# Nanobody variants against a helix-hairpin-helix domain-containing protein

The target is a helix-hairpin-helix domain-containing protein from Gammaproteobacteria.

Target sequence: MEWFTRMLFTALLLVSTNLLAGPVDINSADAAALATALNGVGEAKAKAIVAHRNQHGAFRSVDELALVKGIGQRLVDINRDAIRIGDPAAVENSR

Starting nanobody, numbered sequentially along the chain: QVQLQESGGGLVQAGGSLRLSCAASGNIGSLPIMGWYRQAPGKEREFVAAILRPGNEIYADSVKGRFTISRDNAKNTVYLQMNSLKPEDTAVYYCASDIVGYWGQGTQVTVSS

A model of the two together, with the target as the first chain:
């Protein structure tokens, strides 16, 4: 009885953590990971993020995501806690 | 290679204005993303503003309505007009671009109360 309650609670938390999942690194995550982690970002927008960083280099801040085609500042703001920036100095130097 | 040179910093009283410049030289290519970051003592470098093209500018929430980013493509120069300056705007301001993989020396802005 208690094991089912714990499993059910854990499963519910895992479903809910899709909205509260740890931050995704927008400088290294592939399109599938970006689409999964970011609210309002589907396959097309996720591919646009990857295309942007391939063209313009690593994002230096979460705010720069708003320059990606199809992604406005409002979409960035709702995902701000779900986004992480990998070391931009190392990525910038290695491009 | 492309070099970025920041200028225009200085000491200014709270409520005052200052205009920063970032001149790009070298093989610039097509319209690059240009922007500004700042770092206060003991804090992480933070985003201030960026411009891809006229009409496509983004700002940090803390500077919206007070700062304006613009560019002069004939001079390969981007500007940051800073109005209604506050002591919390005190920092070293760095120019950044997608065509440059390093941070420059920056320009110091000090806002006295």
């Amino acid at each position: 009885m208690e094991w089912f309650t714990r499993m059910l609670f854990t499963a519910l938390l895992l479903v809910s953590t899709n909205l509260l999942a740890g931050p995704v690194d927008i400088n290294s995550a592939d399109a599938a990971a970006l689409a999964t982690a970011l609210n309002g970002v589907g396959e097309a927008k996720a591919k646009a993020i990857v295309a942007h960083r391939n063209q313009h280099g690593a994002f230096r801040s979460v705010d720069e995501l708003a320059l990606v085609k199809g992604i406005g500042q409002r979409l960035v703001d709702i995902n701000r806690d779900a986004i992480r920036i990998g070391d931009p100095a190392a990525v910038e130097n290695s491009r | 290679q492309v070099q970025l040179q920041e200028s225009g910093g200085g000491l200014v009283q709270a409520g005052g204005s200052l205009r920063l410049s970032c001149a790009a030289s070298g093989n610039i290519g097509s319209l690059p993303i240009m922007g500004w970051y700042r770092q206060a003592p003991g804090k992480e470098r933070e985003f201030v503003a960026a411009i891809l093209r006229p009409g496509n500018e983004i700002y940090a929430d803390s500077v919206k309505g007070r700062f304006t980013i613009s560019r002069d493509n004939a001079k390969n120069t981007v500007y940051l007009q800073m109005n209604s300056l506050k002591p919390e705007d005190t920092a070293v301001y760095y120019c950044a671009s997608d065509i440059v993989g390093y941070w420059g020396q920056g320009t110091q802005v000090t806002v006295s109360s």

All structures and outcomes here are predictions, with no affinity measurements behind them.

## Asn56→Met + Asp98→Gln

The starting nanobody is the first template, the design that receives the edits. Its Asn56, in CDR2, grazes target Leu67, while Asp98, in CDR3, hydrogen-bonds to and rests against target His56.

The variant scores below the template and has no reliable pose. Glutamine is longer than aspartate and uncharged, so it may fit His56 poorly, though the methionine could also be responsible.

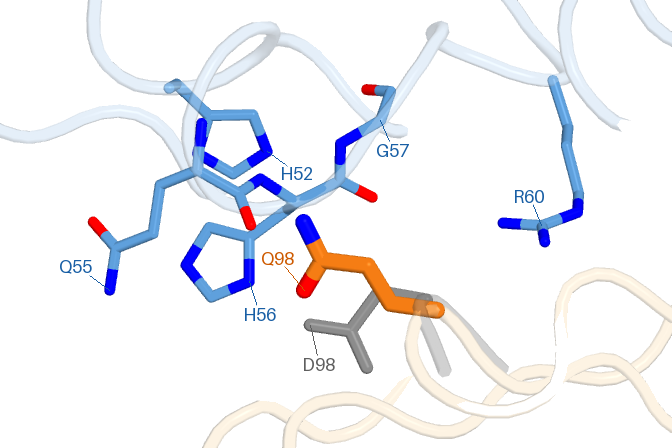
Asp98→Gln on the template's pose near target His56 and Arg60, with the old side chain gray, the new one orange and target residues blue. Throughout, dashed lines are the polar contacts of just the one model drawn; only those that persist from model to model count as bonds in the text.

## Ile33→Gln + Ala96→Glu + Gly101→Asn

In CDR1, Ile33 lies against target His56 and Leu67. In CDR3, Ala96 touches target Arg60, and Gly101 has no lasting contact.

This variant scores about level with the template, which stays. It docks differently: Gln33 meets Leu67 and hydrogen-bonds to its backbone, Glu96 hydrogen-bonds to His56, and Asn101 remains free. The new polar contacts may simply offset what the shift gives up.

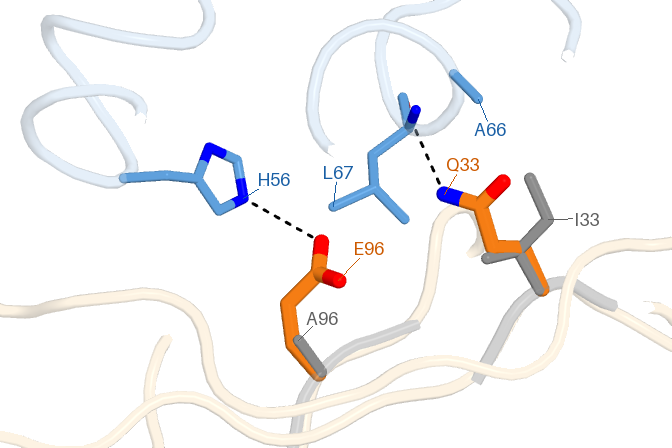
Ile33→Gln + Ala96→Glu near target His56, Ala66 and Leu67, with the old binder laid onto the new pose.

## Ile33→Ser + Asp98→Tyr + Gly101→Ala

Binder Ile33 and Asp98 both contact target His56, with Ile33 also covering Leu67. Gly101 has no steady partner.

The result falls below the template, with no dependable docking. Serine offers less nonpolar surface and tyrosine adds a large ring, so the fit around His56 plausibly suffers from both sides.

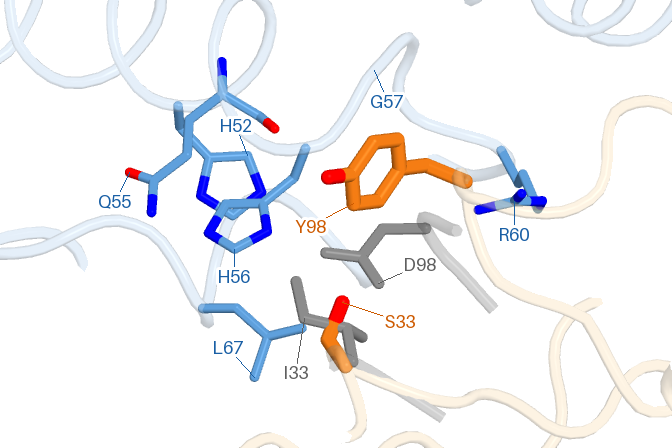
Asp98→Tyr + Ile33→Ser on the template's pose near target His56, Arg60 and Leu67.

## Leu52→Val + Val100→Tyr

Leu52 in CDR2 only brushes target Leu67. Val100 in CDR3 hydrogen-bonds through its backbone to target Arg60.

The pair scores below the template, and its placement is uncertain. A larger side chain adds nothing directly to a backbone bond, and tyrosine may crowd the target loop that carries Arg60. Valine also shortens the reach of position 52.

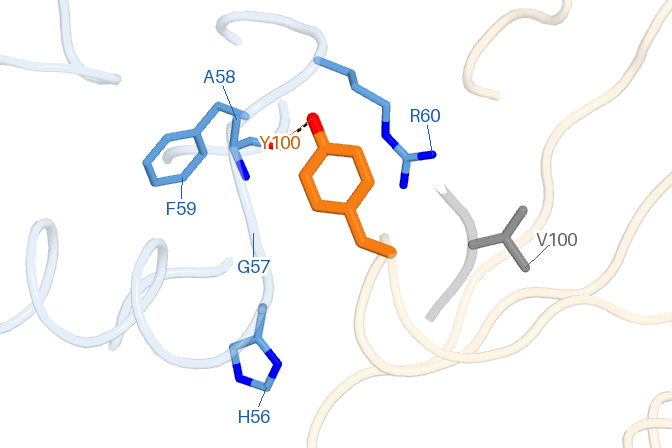
Val100→Tyr beside the target stretch from His56 to Arg60.

## Pro54→Asp + Gly101→Asn

Neither Pro54 in CDR2 nor Gly101 in CDR3 keeps a contact with the target.

Together the edits score below the template and yield no trustworthy pose. Contacts do not explain this. Asn101 was tolerated in the variant that docked differently, so a change in CDR2 shape on losing the rigid proline is one possibility.

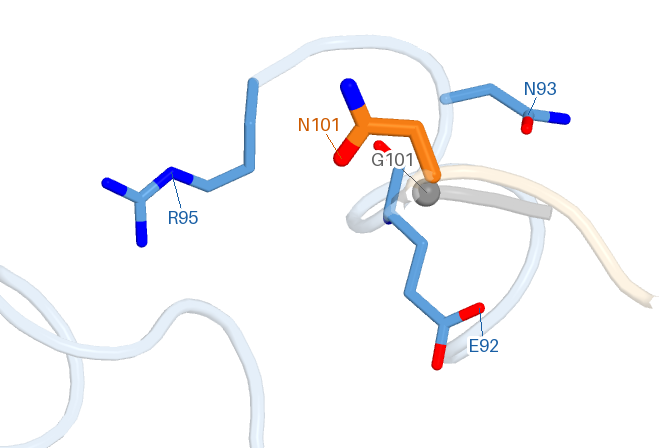
Gly101→Asn on the template's pose near target Glu92, Asn93 and Arg95.

## Leu52→Phe + Asn56→Val + Val100→Trp

Binder Leu52 and Asn56 sit at the fringe of target Leu67, and the Val100 backbone binds target Arg60.

This combination scores below the template, without a settled pose. It is the second aromatic at position 100 to accompany a drop, which suggests limited room, although the CDR2 edits cloud that reading.

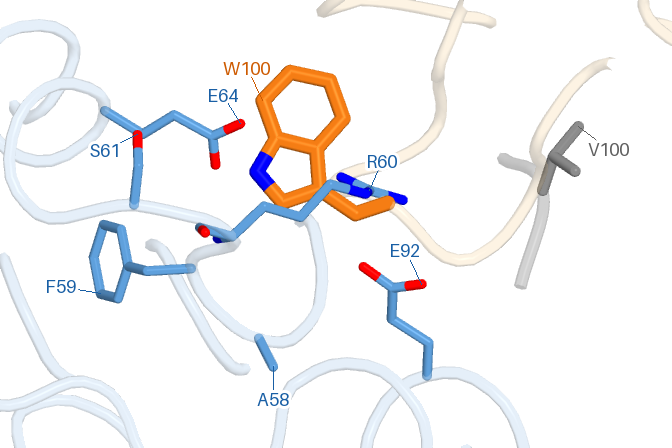
Val100→Trp on the template's pose near target Phe59, Arg60 and Glu64.

## Ser97→Asp + Tyr102→Phe

Both positions are in CDR3. Ser97 makes a backbone hydrogen bond to target Arg60, and Tyr102 has no persistent contact.

The variant lands below the template, and no convincing complex forms. An acid near arginine looks attractive, but the existing bond uses the main chain, and the added charge may have no well-placed partner. The effect of removing the tyrosine hydroxyl is unknown.

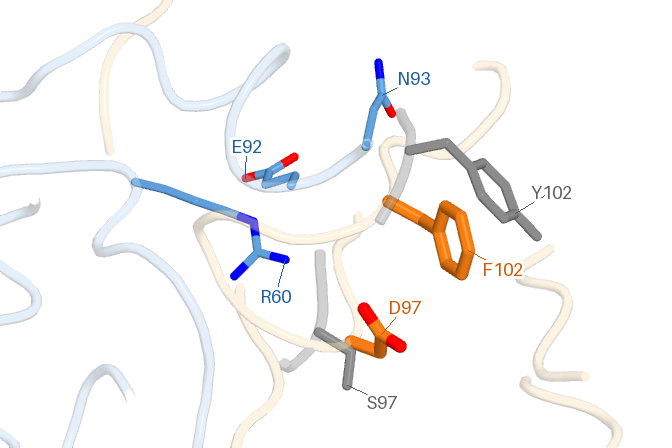
Tyr102→Phe + Ser97→Asp on the template's pose near target Arg60, Glu92 and Asn93.

## Ile33→Thr + Ile58→Lys + Gly101→Pro

Binder Ile33 covers target His56 and Leu67, while Ile58 in CDR2 covers Ala66 and Leu67. Gly101 is free of steady contacts.

These edits score below the template and leave the pose unresolved. Both nonpolar partners of Leu67 become more polar at once, a likely cost, and proline may also bend CDR3.

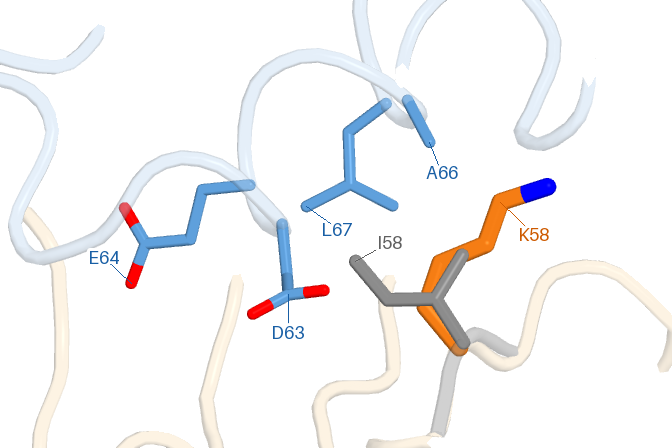
Ile58→Lys on the template's pose near target Asp63, Glu64, Ala66 and Leu67.

## Asp98→Gly + Gly101→Ser

Binder Asp98 holds target His56 through a hydrogen bond and close contact. Gly101 makes no regular contact.

The variant scores far above the template and replaces it. Gly98 forms a main-chain hydrogen bond with the backbone of target Ala58, and Ser101 lightly touches Arg60. Binder Ile33 also reaches target His52, and binder Asp61 is no longer close to the like-charged target Asp77. Glycine probably lets CDR3 lie closer to the target loop, though the two edits are not tested separately.

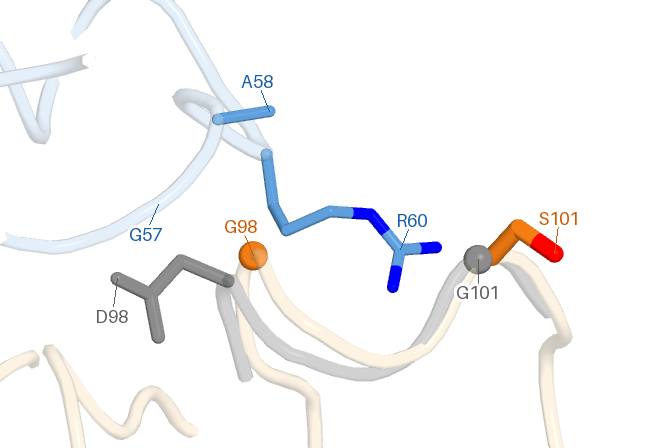
Asp98→Gly + Gly101→Ser near target Gly57, Ala58 and Arg60, with the old binder laid onto the new pose.

## Leu52→Gly + Glu57→Arg + Ser97→Lys

In the new template, Leu52 rests on target His56, Glu57 in CDR2 skims target Leu67, and the Ser97 backbone binds target Arg60.

The outcome is far below the template, with no reliable pose. Glycine removes a side chain that covered His56, and lysine brings positive charge near Arg60. Either could hurt, as could the charge reversal at 57.

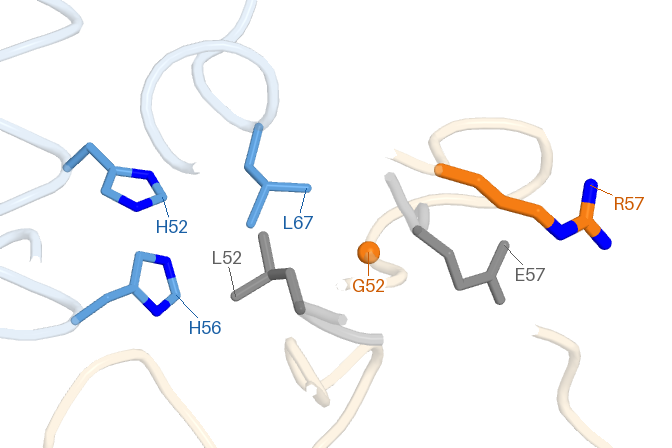
Leu52→Gly + Glu57→Arg near target His52, His56 and Leu67.

## Ile51→Thr + Ile58→Val + Ser97→Asp

Ile51 in CDR2 has no steady target contact, whereas Ile58 spans target Asp63, Glu64, Ala66 and Leu67. Ser97 supplies its backbone bond to Arg60.

This variant scores far below the template. Thr51 grazes Leu67, Val58 keeps only Ala66 and Leu67, and Asp97 retains the backbone bond. Binder Trp103 loses Arg60, and binder Asp61 again approaches target Asp77. Weaker cover of Arg60 may contribute, and Asp97 has now appeared in two declines, but no edit is isolated.

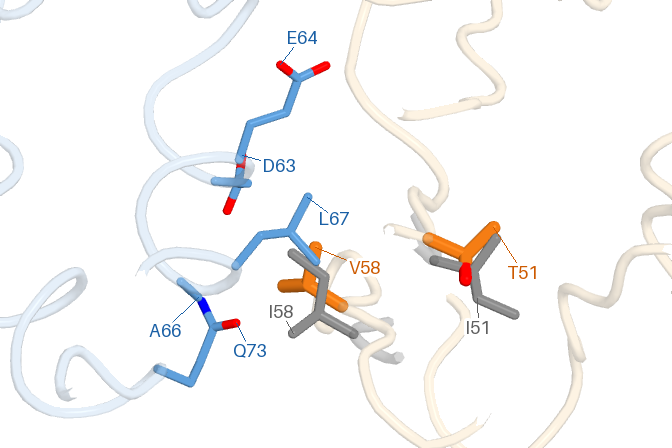
Ile58→Val + Ile51→Thr near target Asp63, Glu64, Ala66, Leu67 and Gln73.

## Ile33→Arg + Leu52→Ile + Ile99→Leu

Binder Ile33 touches target His52, His56, Glu64 and Leu67. Leu52 lies on His56, and Ile99 in CDR3 has no stable partner.

The three edits score above the template and are carried forward. Arg33 keeps the contacts with His56 and Leu67, hydrogen-bonds to His52 and the backbones of Gly57 and Ala58, and forms a salt bridge with Glu64. Ile52 covers His56 and Leu67, and Leu99 settles on His56 and Gly57. In the framework, Tyr37 trades target Ser61 for Glu64, while Phe47 gains both.

Arginine seems suited to this spot because its long stem preserves packing while its tip reaches polar groups. The improvement still belongs to the edits jointly.

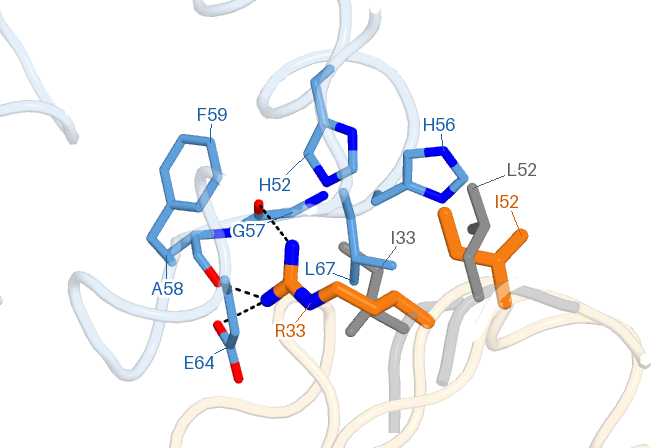
Ile33→Arg + Leu52→Ile near target His52, His56, Gly57, Ala58, Glu64 and Leu67.

## Gly98→Asn + Leu99→Lys + Val100→Pro

In CDR3, Gly98 pairs with the backbone of target Ala58, Leu99 lies over His56 and Gly57, and the Val100 backbone binds Arg60.

The variant scores below the template. Asn98 hydrogen-bonds to the His56 and Ala58 backbones, and Lys99 stretches along target Asn54 to Gly57, bonding to the Asn54 backbone. Pro100 loses Arg60, Ser101 gains a hydrogen bond to it, and binder Tyr37 loses its packing on target Glu64. The extra bonds do not explain the drop; burying polar side chains or giving up glycine's flexibility may cost more than they return.

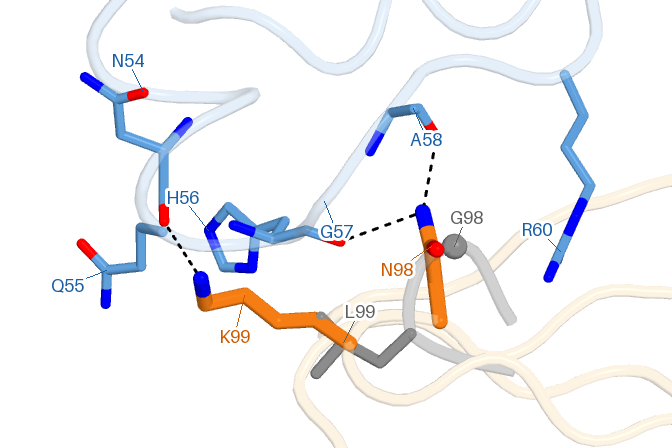
Leu99→Lys + Gly98→Asn along target Asn54 to Ala58, with Arg60 also drawn.

## Asn56→Asp + Glu57→Phe + Ala96→Phe

Binder Asn56 and Glu57 make glancing contact with target Leu67, as Ala96 does with target Arg60.

The set scores far below the template and has no credible pose. Light contact need not mean spare room: a ring at 96 may crowd Arg60, though either CDR2 edit could also be at fault.

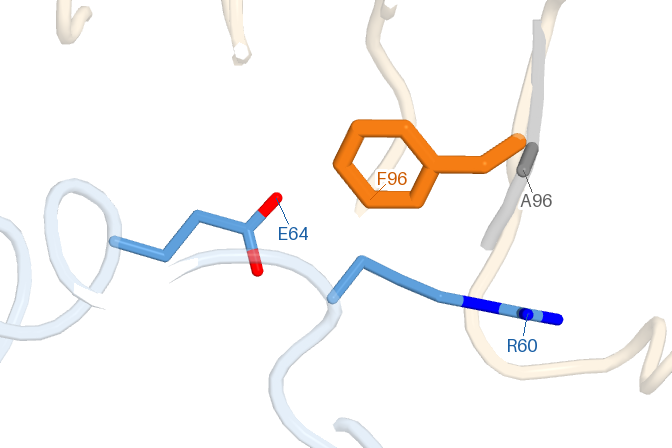
Ala96→Phe on the template's pose near target Arg60 and Glu64.

## Ile52→Ser + Ser101→Thr

Binder Ile52 covers target His56 and Leu67, and Ser101 just reaches target Arg60.

The variant drops far below the template, and its docking is indeterminate. Like glycine before it, serine at 52 likely leaves His56 short of nonpolar cover. Threonine's added methyl group may also matter.

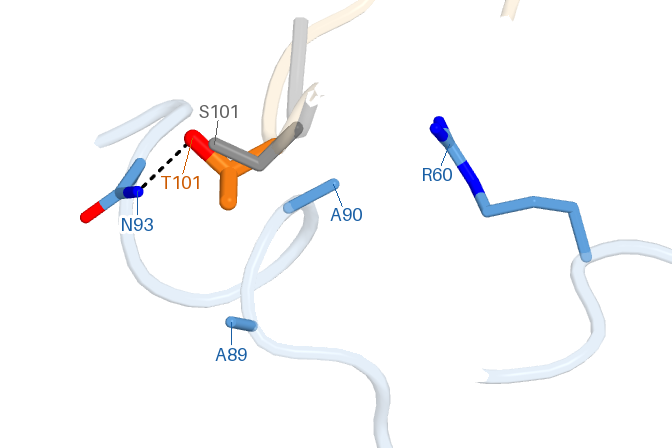
Ser101→Thr near target Arg60, Ala89, Ala90 and Asn93.

## Gly29→Ser + Ile58→Ala + Val100→Pro

Gly29 in CDR1 has no lasting target contact. Ile58 lies against target Glu64, Ala66 and Leu67, and the Val100 backbone binds Arg60.

This variant scores above the template and takes its place. Ser29 and Pro100 make no steady contacts, and Ala58 keeps only Leu67. Binder Tyr37 gains a hydrogen bond to target Arg60, and binder Lys64 gains one to target Gln73. Meanwhile Arg33 loses its salt bridge and nears the like-charged Arg60, Tyr37 loses packing on Glu64, and Ile52 leaves Leu67.

These mixed changes do not clearly explain the gain. The small alanine may let the framework settle differently, but valine at 58 and proline at 100 have each appeared in lower-scoring variants, so context probably matters.

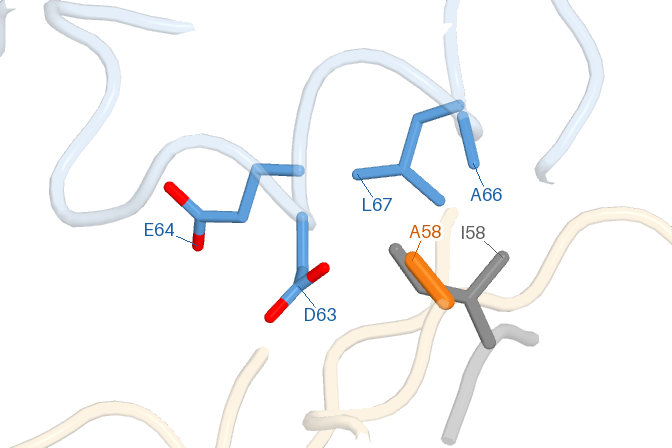
Ile58→Ala near target Asp63, Glu64, Ala66 and Leu67.

## The best design

The last template is the best design and scores far above the start, with a confidently predicted interface. It carries Gly29→Ser + Ile33→Arg + Leu52→Ile + Ile58→Ala + Asp98→Gly + Ile99→Leu + Val100→Pro + Gly101→Ser.

Final sequence: QVQLQESGGGLVQAGGSLRLSCAASGNISSLPRMGWYRQAPGKEREFVAAIIRPGNEAYADSVKGRFTISRDNAKNTVYLQMNSLKPEDTAVYYCASGLPSYWGQGTQVTVSS

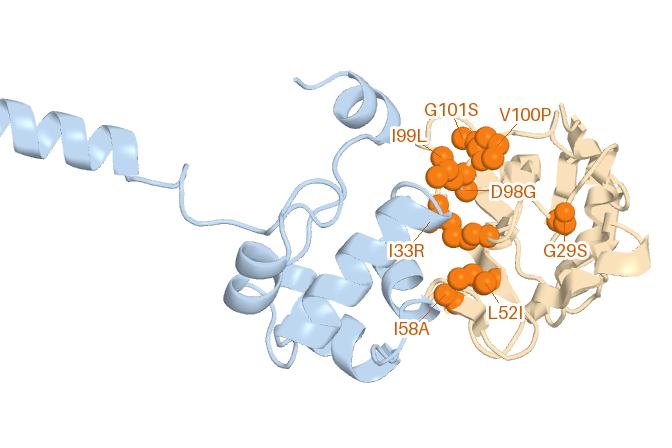
The whole final complex, with the target pale blue, the binder pale orange and side chains that differ from the start as orange spheres.

## What the target wants from a binder

The predictions favor nonpolar cover for target His56 and Leu67, which sit on helices, and hydrogen bonds to the loop between them. Binder Pro32, Arg33, Ile52 and Leu99 surround His56, while Arg33 and Ala58 meet Leu67. The preferred choices are arginine at 33, which also bonds to the loop backbone, isoleucine or leucine at 52, glycine at 98 and leucine at 99. Position 58 can be as small as alanine.

Target Arg60 is the other anchor, held by binder Tyr37, the Ser97 backbone, Ser101 and Trp103. Small residues at 96, 97 and 101 appear to suit it. The framework extends the interface, with Phe47 on target Ser61, Asp63 and Glu64, and Lys64 on target Gln73. Binder Asp61 forms a salt bridge with target Arg80, despite lying near the acidic Asp63 and Asp77.

The predictions disfavor aromatics at binder positions 96, 98 and 100, charge at 97, very small residues at 52, and serine or threonine at 33. Every variant changes several residues, so these preferences are inferences from combinations.